# Editing a nanobody against a salivary secreted peptide

The target is a salivary secreted peptide from Aculeata.

Target sequence: MRFRFSAFLLLCAVSLATQEVWECQEDVDDELIWEYVVRRPYRIGGYQEVEADYGPTNARITCIRINSLSDEDNGAAWVTAGGIGYNFVKLKFRSKYSQGLHYRVFVYGRPTPRGLWLF

Starting nanobody sequence: QVQLQESGGGLVQAGGSLRLSCAASGQNFVILRMGWFRQAPGKEREFVALIRASSGSTYYADSVQGRFTISRDNAETTVYLQMNSLKPEDTAVYYCAAPALIRGTPGEPKSYWGQGTQVTVSS

Modelled complex:
Amino acid sequence: MRFRFSAFLLLCAVSLATQEVWECQEDVDDELIWEYVVRRPYRIGGYQEVEADYGPTNARITCIRINSLSDEDNGAAWVTAGGIGYNFVKLKFRSKYSQGLHYRVFVYGRPTPRGLWLF
Amino acid sequence: QVQLQESGGGLVQAGGSLRLSCAASGQNFVILRMGWFRQAPGKEREFVALIRASSGSTYYADSVQGRFTISRDNAETTVYLQMNSLKPEDTAVYYCAAPALIRGTPGEPKSYWGQGTQVTVSS
């Protein structure tokens, strides 16, 4: 079962440690424009951080979903720049202590007029 | 990898009709849009028609508006170009093309093109 929030983004300005950004609007013209997997094995004695950048691209981002794929190799994920309404997004992931990371990211966007014609 | 295969080309007299098909195959892919393009000898490749996978919205070049119809099957793995009222100037190699995302592979969608199918309209 998937929970959806209403049309606007769920924006956590302070901390995203337990929260996932996910599909923000229903628009029949939205396209899945990026999918990415963040995976790091555990590493004893600290935290791991990973950055993932997407864009700039020829689409306006309309929704970002970040799915945790592991109970142990999760932690926090958040947007550090761009995102909904932009043509780019920068994401950061931080592991639990001595753990890894395993997330799948889906980014949806509406192609700009120019982007629609790119083949 | 995604492979696009055109079919349905051939020889037809002016005023006739022809239906092209483009089938997409491969594993773990998402087609974003499908387009038809054509290239006549000595000319640049030109846009013909486009259908969006998400909404099914269609777009046509002015030169074919009202005569050609692009459509898709229920599974959205095959698209069609119904060409009616054909003219000698429609003679060209017709190419199917699509940007597609390969699931599980990082990066932006990639462009895929078919090999082309010849359409010849005689007067």

All structures and binding effects described here are computed predictions, not measurements.

## Variant 1: S54G and P106K

The predicted consequence of S54G with P106K is greatly weakened binding. In the starting binder, S54 in CDR2 hydrogen-bonds to the backbone of target V28, and P106 in CDR3 rests against target Y36. The edits remove a hydroxyl group and a rigid ring, which could loosen both loops. However, the variant cannot be placed reliably on the target, and neither edit can be blamed alone. The starting design remains the running best.

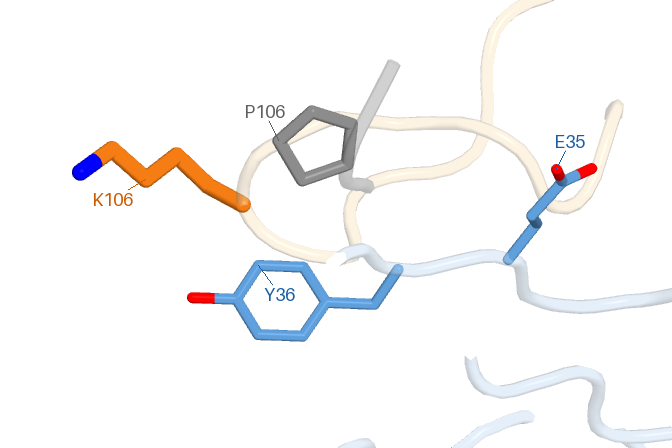
P106K near target E35 and Y36, overlaid on the earlier pose, with the old side chain gray, the new one orange and target residues blue. These views use one predicted model apiece and draw its polar contacts as dashes; the description keeps to bonds found in a majority of the models.

## Variant 2: R33A and G35A

R33A with G35A is expected to weaken binding severely. Binder R33 in CDR1 forms a salt bridge with target E31, lies against L116 and F119, and hydrogen-bonds to the backbone of L116 and L118. Alanine's methyl group can make none of those polar contacts. Binder G35 only grazes target F119, where an added methyl might cause crowding. No dependable complex emerges to separate these possibilities, and both edits are dropped.

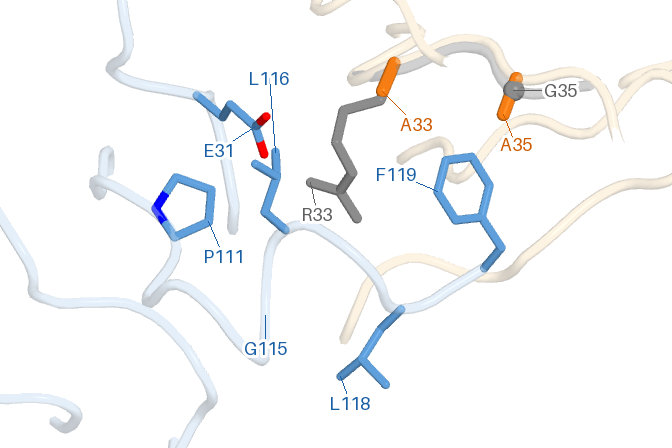
R33A and G35A overlaid on the earlier pose, near target E31, L116, L118 and F119.

## Variant 3: L32N and S54G

Assuming the binder acquires L32N and S54G, the complex is predicted to be more stable. Binder N32 lies against target E31 as the leucine did, and its polar amide may be a better neighbor for that acid. G54 gives up the serine's hydrogen bond and only brushes target V28 and D29.

Nearby, binder S55 loses its packing against target V28 but gains a backbone hydrogen bond to D29, perhaps because glycine lets the loop turn differently. In CDR3, the backbones of G104 and G107 gain hydrogen bonds to target E35. Credit belongs to the pair of edits, and both enter the running best.

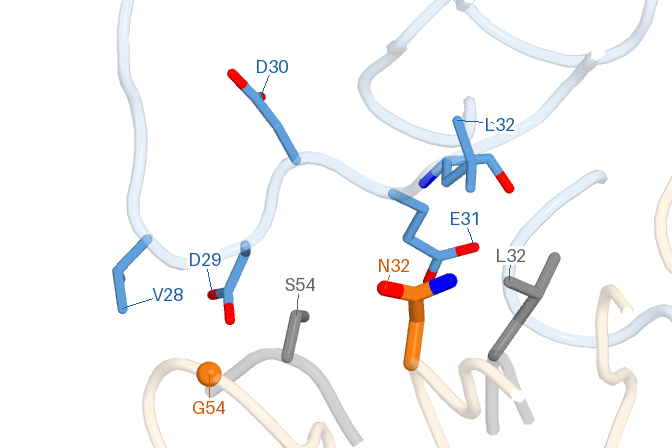
L32N and S54G beside the target stretch from V28 to L32.

## Variant 4: L50A

If L50A is made, the binder is predicted to bind far worse. Binder L50 in CDR2 touches target L116, W117 and F119, a hydrophobic cluster at the C terminus. Alanine keeps no lasting contact with the target. Binder R33 also loses its packing with target F119, and binder L101 with target W34 and E35. The leucine's bulk therefore seems to help seat the wider interface, and it is kept.

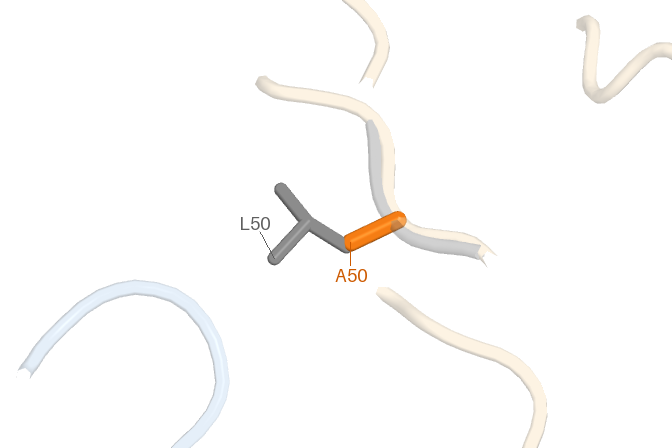
L50A with the old binder overlaid on the new pose and no target residue near enough to draw.

## Variant 5: R33S

Following R33S, the binder is expected to bind much more weakly. In the running best, R33 pairs with target E31, hydrogen-bonds to the backbone of G115 and L118, and leans on L116 and F119. Serine is uncharged and probably too short to span these sites, although the model gives no trustworthy arrangement to inspect. This single edit shows that arginine matters in its own right, and R33 stays.

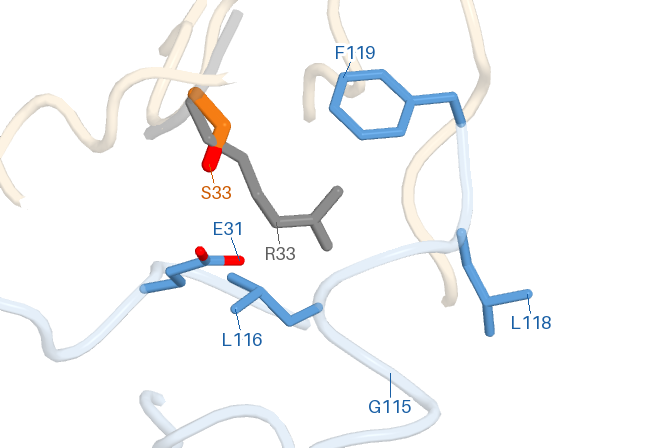
R33S overlaid on the earlier pose, with target E31, G115, L116, L118 and F119.

## Variant 6: R33T and Y59V

Per the model, R33T with Y59V probably impairs recognition of the target severely. Threonine, like serine, lacks arginine's reach and charge. In CDR2, valine replaces an aromatic ring that rests on target L116. The variant's binding geometry is uncertain. Losing R33 could be explanation enough, so little can be concluded about Y59V, and neither edit is carried forward.

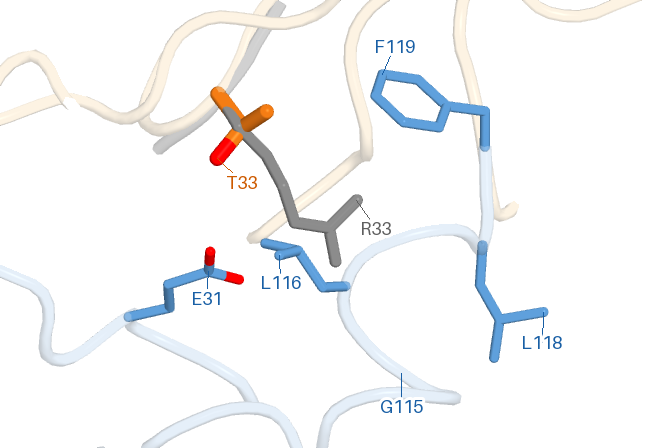
R33T overlaid on the earlier pose, with target E31, G115, L116, L118 and F119.

## Variant 7: P99R

The computed consequence of P99R is strengthened binding. Binder P99 in CDR3 sits against target F119, whereas the arginine only skims L118 and F119, so its own contacts do not explain the gain.

Elsewhere, binder N32 gains a hydrogen bond to the backbone of target L32, and binder S111 settles against target F119, while binder L101 loses its packing with target E35. Removing proline's backbone constraint may allow the surrounding loops to fit better. P99R joins the running best.

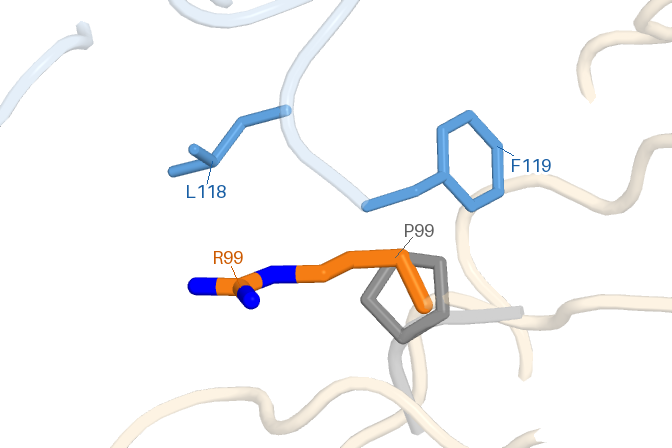
P99R beside target L118 and F119.

## Variant 8: N32I and G54S

N32I with G54S is expected to weaken binding greatly. Binder I32 touches target E31 and L32, but its hydrocarbon side chain cannot keep asparagine's hydrogen bond to the target backbone. The restored S54 bonds to the backbone of target D30, while binder S55 loses its backbone bond to target D29. Binder R33 and R52 both gain packing against target E31. The new contacts apparently fail to compensate for the lost hydrogen bonds, and the running best is unchanged.

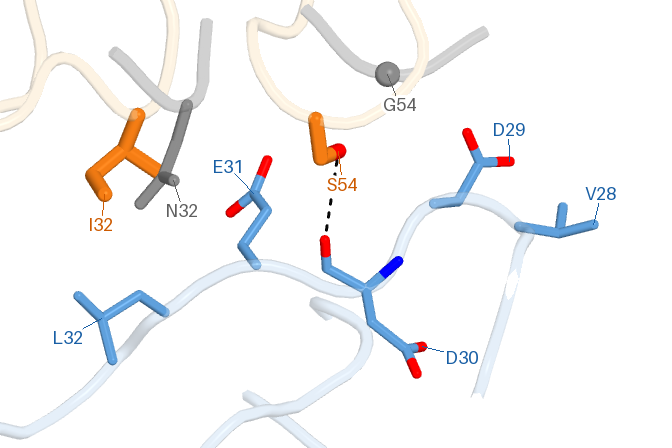
N32I and G54S beside the target stretch from V28 to L32.

## Variant 9: V30I and G54S

Assuming the binder acquires V30I and G54S, the modelled complex is less stable. Binder V30 has no persistent target contact, and isoleucine only just reaches target L32. S54 hydrogen-bonds to the backbone of target V28 and touches D29, yet the backbone bond from binder S55 to D29 disappears again. This recurrence suggests that serine at 54 makes its contacts at a neighbor's expense, although V30I may also contribute to the outcome. Neither edit is kept.

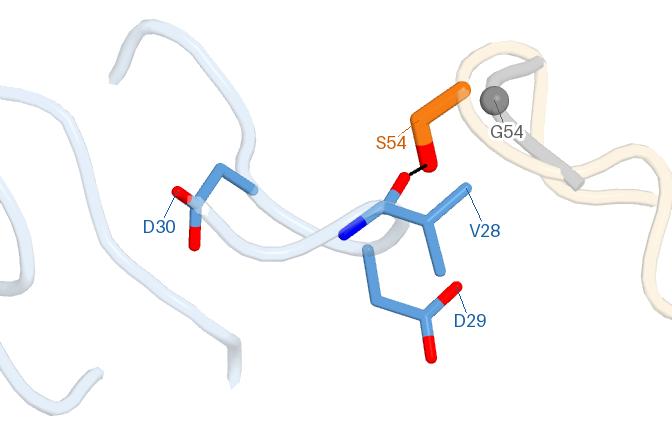
G54S beside target V28, D29 and D30.

## Variant 10: P106K and P109N

If P106K and P109N are made, the binder is predicted to bind better. K106 rests against target Y36 as proline did. N109 keeps the packing against target I33 and adds a hydrogen bond to E31 and a backbone-to-backbone bond with I33. Proline has no backbone NH, so replacing it plausibly helps CDR3 pair with this target strand.

Binder R33 gains packing with target E31, and binder R99 with target F119. The backbone of binder G104 bonds to target R104, while binder R52 loses its salt bridge to target E31. The contacts point toward N109, but do not isolate its effect. Both edits enter the running best, which now contains the pair that fared poorly in variant 1: an edit's effect can depend on the surrounding sequence.

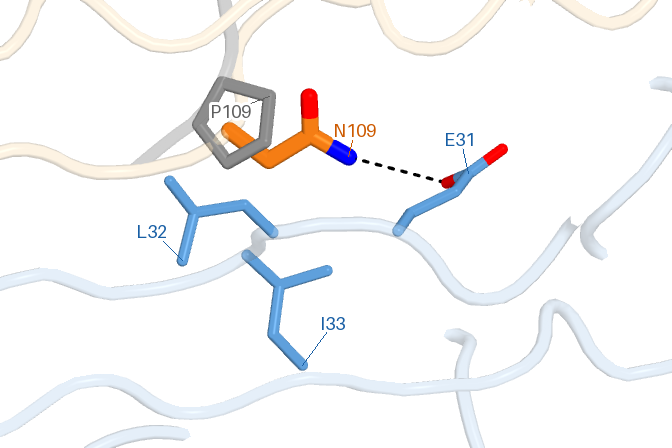
P109N beside target E31, L32 and I33.

## Variant 11: N109K

Following N109K, the binder is predicted to bind much more weakly. Lysine might seem a natural partner for target E31, and its backbone could in principle still pair with target I33. No credible placement is found, however, so the cause is uncertain. The compact amide may fit beside the strand where a long, charged chain cannot. N109 is retained.

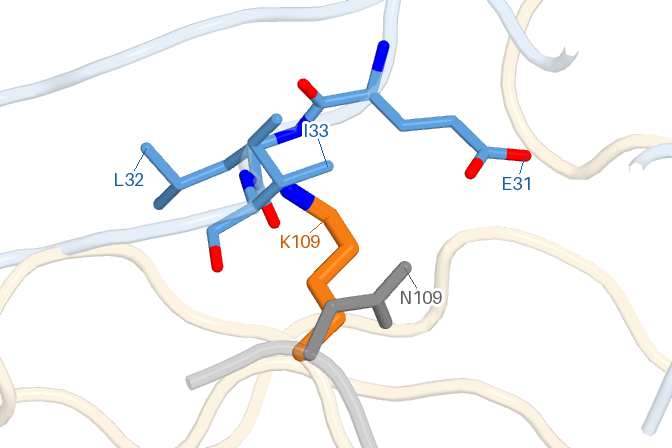
N109K overlaid on the earlier pose, with target E31, L32 and I33.

## Variant 12: G54T and G107Q

Per the model, G54T with G107Q probably impairs recognition greatly. Binder T54 and S55 now lie against target V28, and S55 exchanges its backbone bond to target D29 for one to V28. Q107 loses glycine's backbone pairing with target E35 and merely grazes W34. Binder R99 also loses its packing with target F119, and binder G104 its bond to target R104. Either glycine may permit a loop shape that the larger residue disfavors, and both are kept.

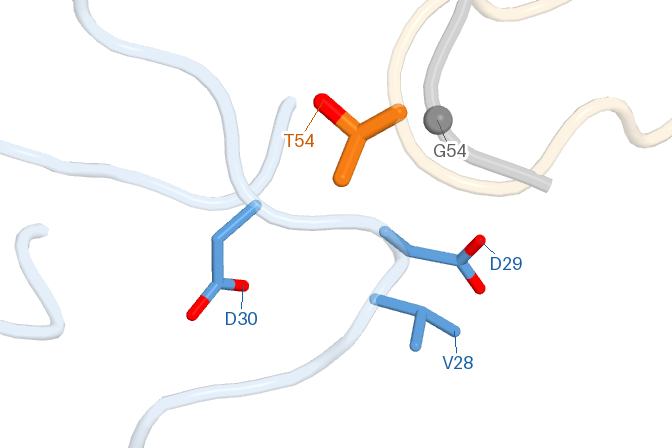
G54T beside target V28, D29 and D30.

## Variant 13: R33K

The predicted consequence of R33K is weakened binding. Lysine preserves the hydrogen bonds to the backbone of target G115, L116 and L118, along with the F119 contact. It loses the salt bridge to target E31 and the packing against E31, P111 and L116, and binder S111 no longer lies against target F119. Positive charge alone thus appears insufficient: arginine's broad guanidinium group can probably engage the acid and the backbone at once. R33 stays.

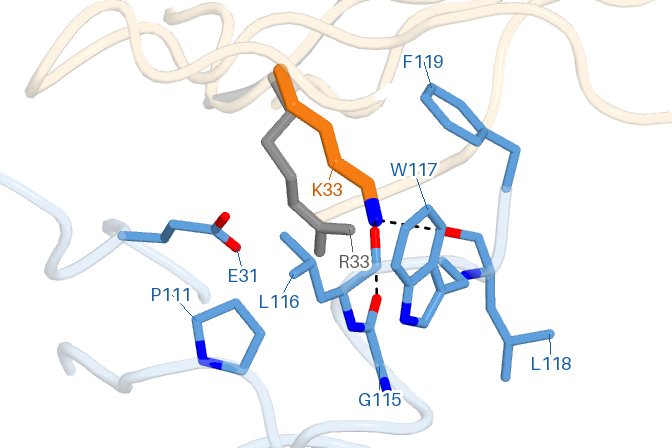
R33K among target E31, P111 and the stretch from G115 to F119.

## Variant 14: N32Y

N32Y is expected to weaken binding sharply. Binder N32 touches target E31 and hydrogen-bonds to the backbone of target L32. Tyrosine can also form hydrogen bonds, but its hydroxyl sits at the far end of a bulky ring. Without a reliable model of this complex, a poor fit is only an inference. The running best keeps N32.

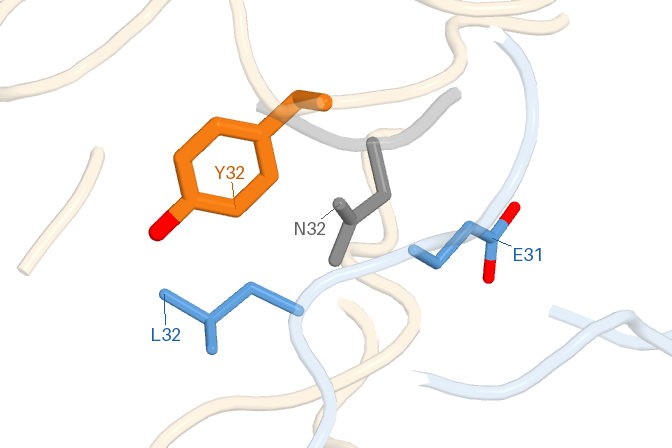
N32Y overlaid on the earlier pose, with target E31 and L32.

## Variant 15: R33Y and G107R

Assuming the binder acquires R33Y and G107R, the complex is predicted to be far less stable. Tyrosine offers bulk but cannot replace R33's salt bridge with target E31. Arginine at 107 could attract target E35, yet might disturb glycine's backbone pairing with that residue. The new contacts cannot be assigned with confidence, and both edits are set aside.

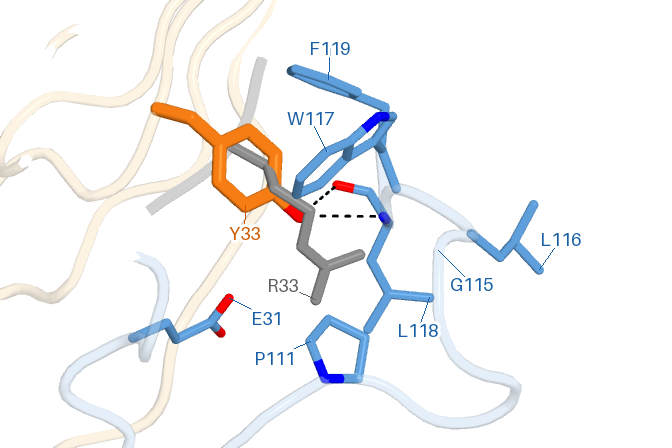
R33Y with target E31, P111 and the stretch from G115 to F119.

## Variant 16: Y59P and G107N

If Y59P and G107N are made, the binder is expected to bind worse. Binder Y59 covers target L116 and W117, whereas proline reaches only W117. N107 preserves the backbone pairing with target E35, so that bond does not strictly require glycine. Reduced hydrophobic contact at 59 is a plausible cause, although the two edits are not tested separately. Neither is kept.

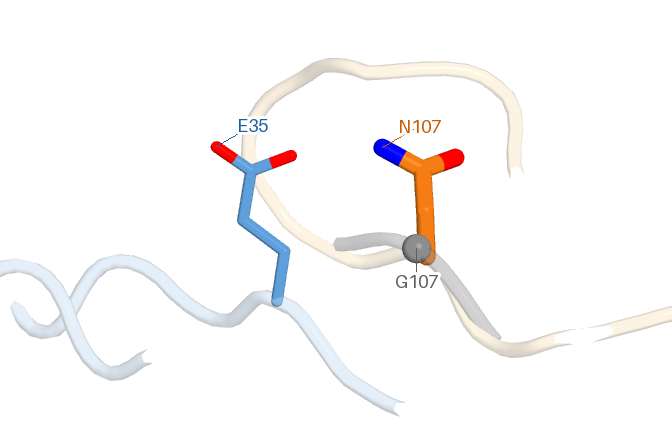
G107N beside target E35.

## The final design and what the target favors

The overall best is variant 10, which carries L32N, S54G, P99R, P106K and P109N. Its interface is modelled with confidence, and it is predicted to bind far better than the starting design.

Final sequence: QVQLQESGGGLVQAGGSLRLSCAASGQNFVINRMGWFRQAPGKEREFVALIRAGSGSTYYADSVQGRFTISRDNAETTVYLQMNSLKPEDTAVYYCAARALIRGTKGENKSYWGQGTQVTVSS

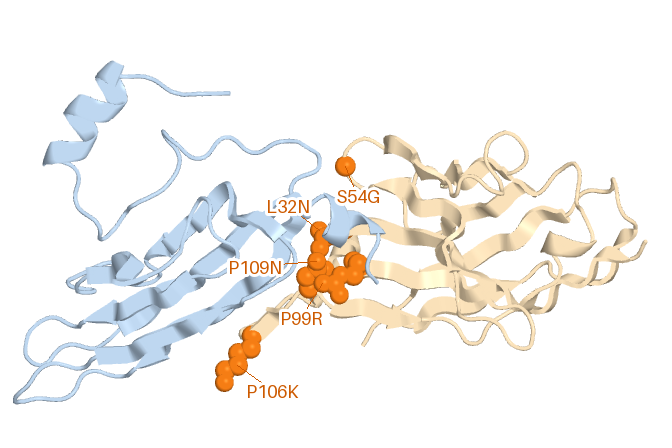
The whole final complex, with the target pale blue, the binder pale orange and side chains that differ from the start as orange spheres.

The predictions favor a binder that surrounds the target's C-terminal L116, W117 and F119 with hydrophobic side chains. Binder L50 touches all three, supported by F37, F47, Y59 and W113. Arginine is preferred at binder position 33, where it links that segment to target E31, and even lysine falls short.

Along the target stretch from D29 to V37, the predictions favor well-placed hydrogen bonds. The best design has compact amides at binder positions 32 and 109, glycine at 54 beside the bond from S55 to target D29, and a CDR3 backbone that pairs with the target strand through T105, G107 and N109. Arginine is favored over proline at binder position 99, while lysine at 106 is supported only in combination with N109.

The changes to avoid, by these predictions, are replacing binder R33, shrinking L50, and putting a bulky ring at 32 or a long cation at 109. Replacing binder G54, Y59 or G107 also looks unfavorable, though that evidence comes only from paired edits.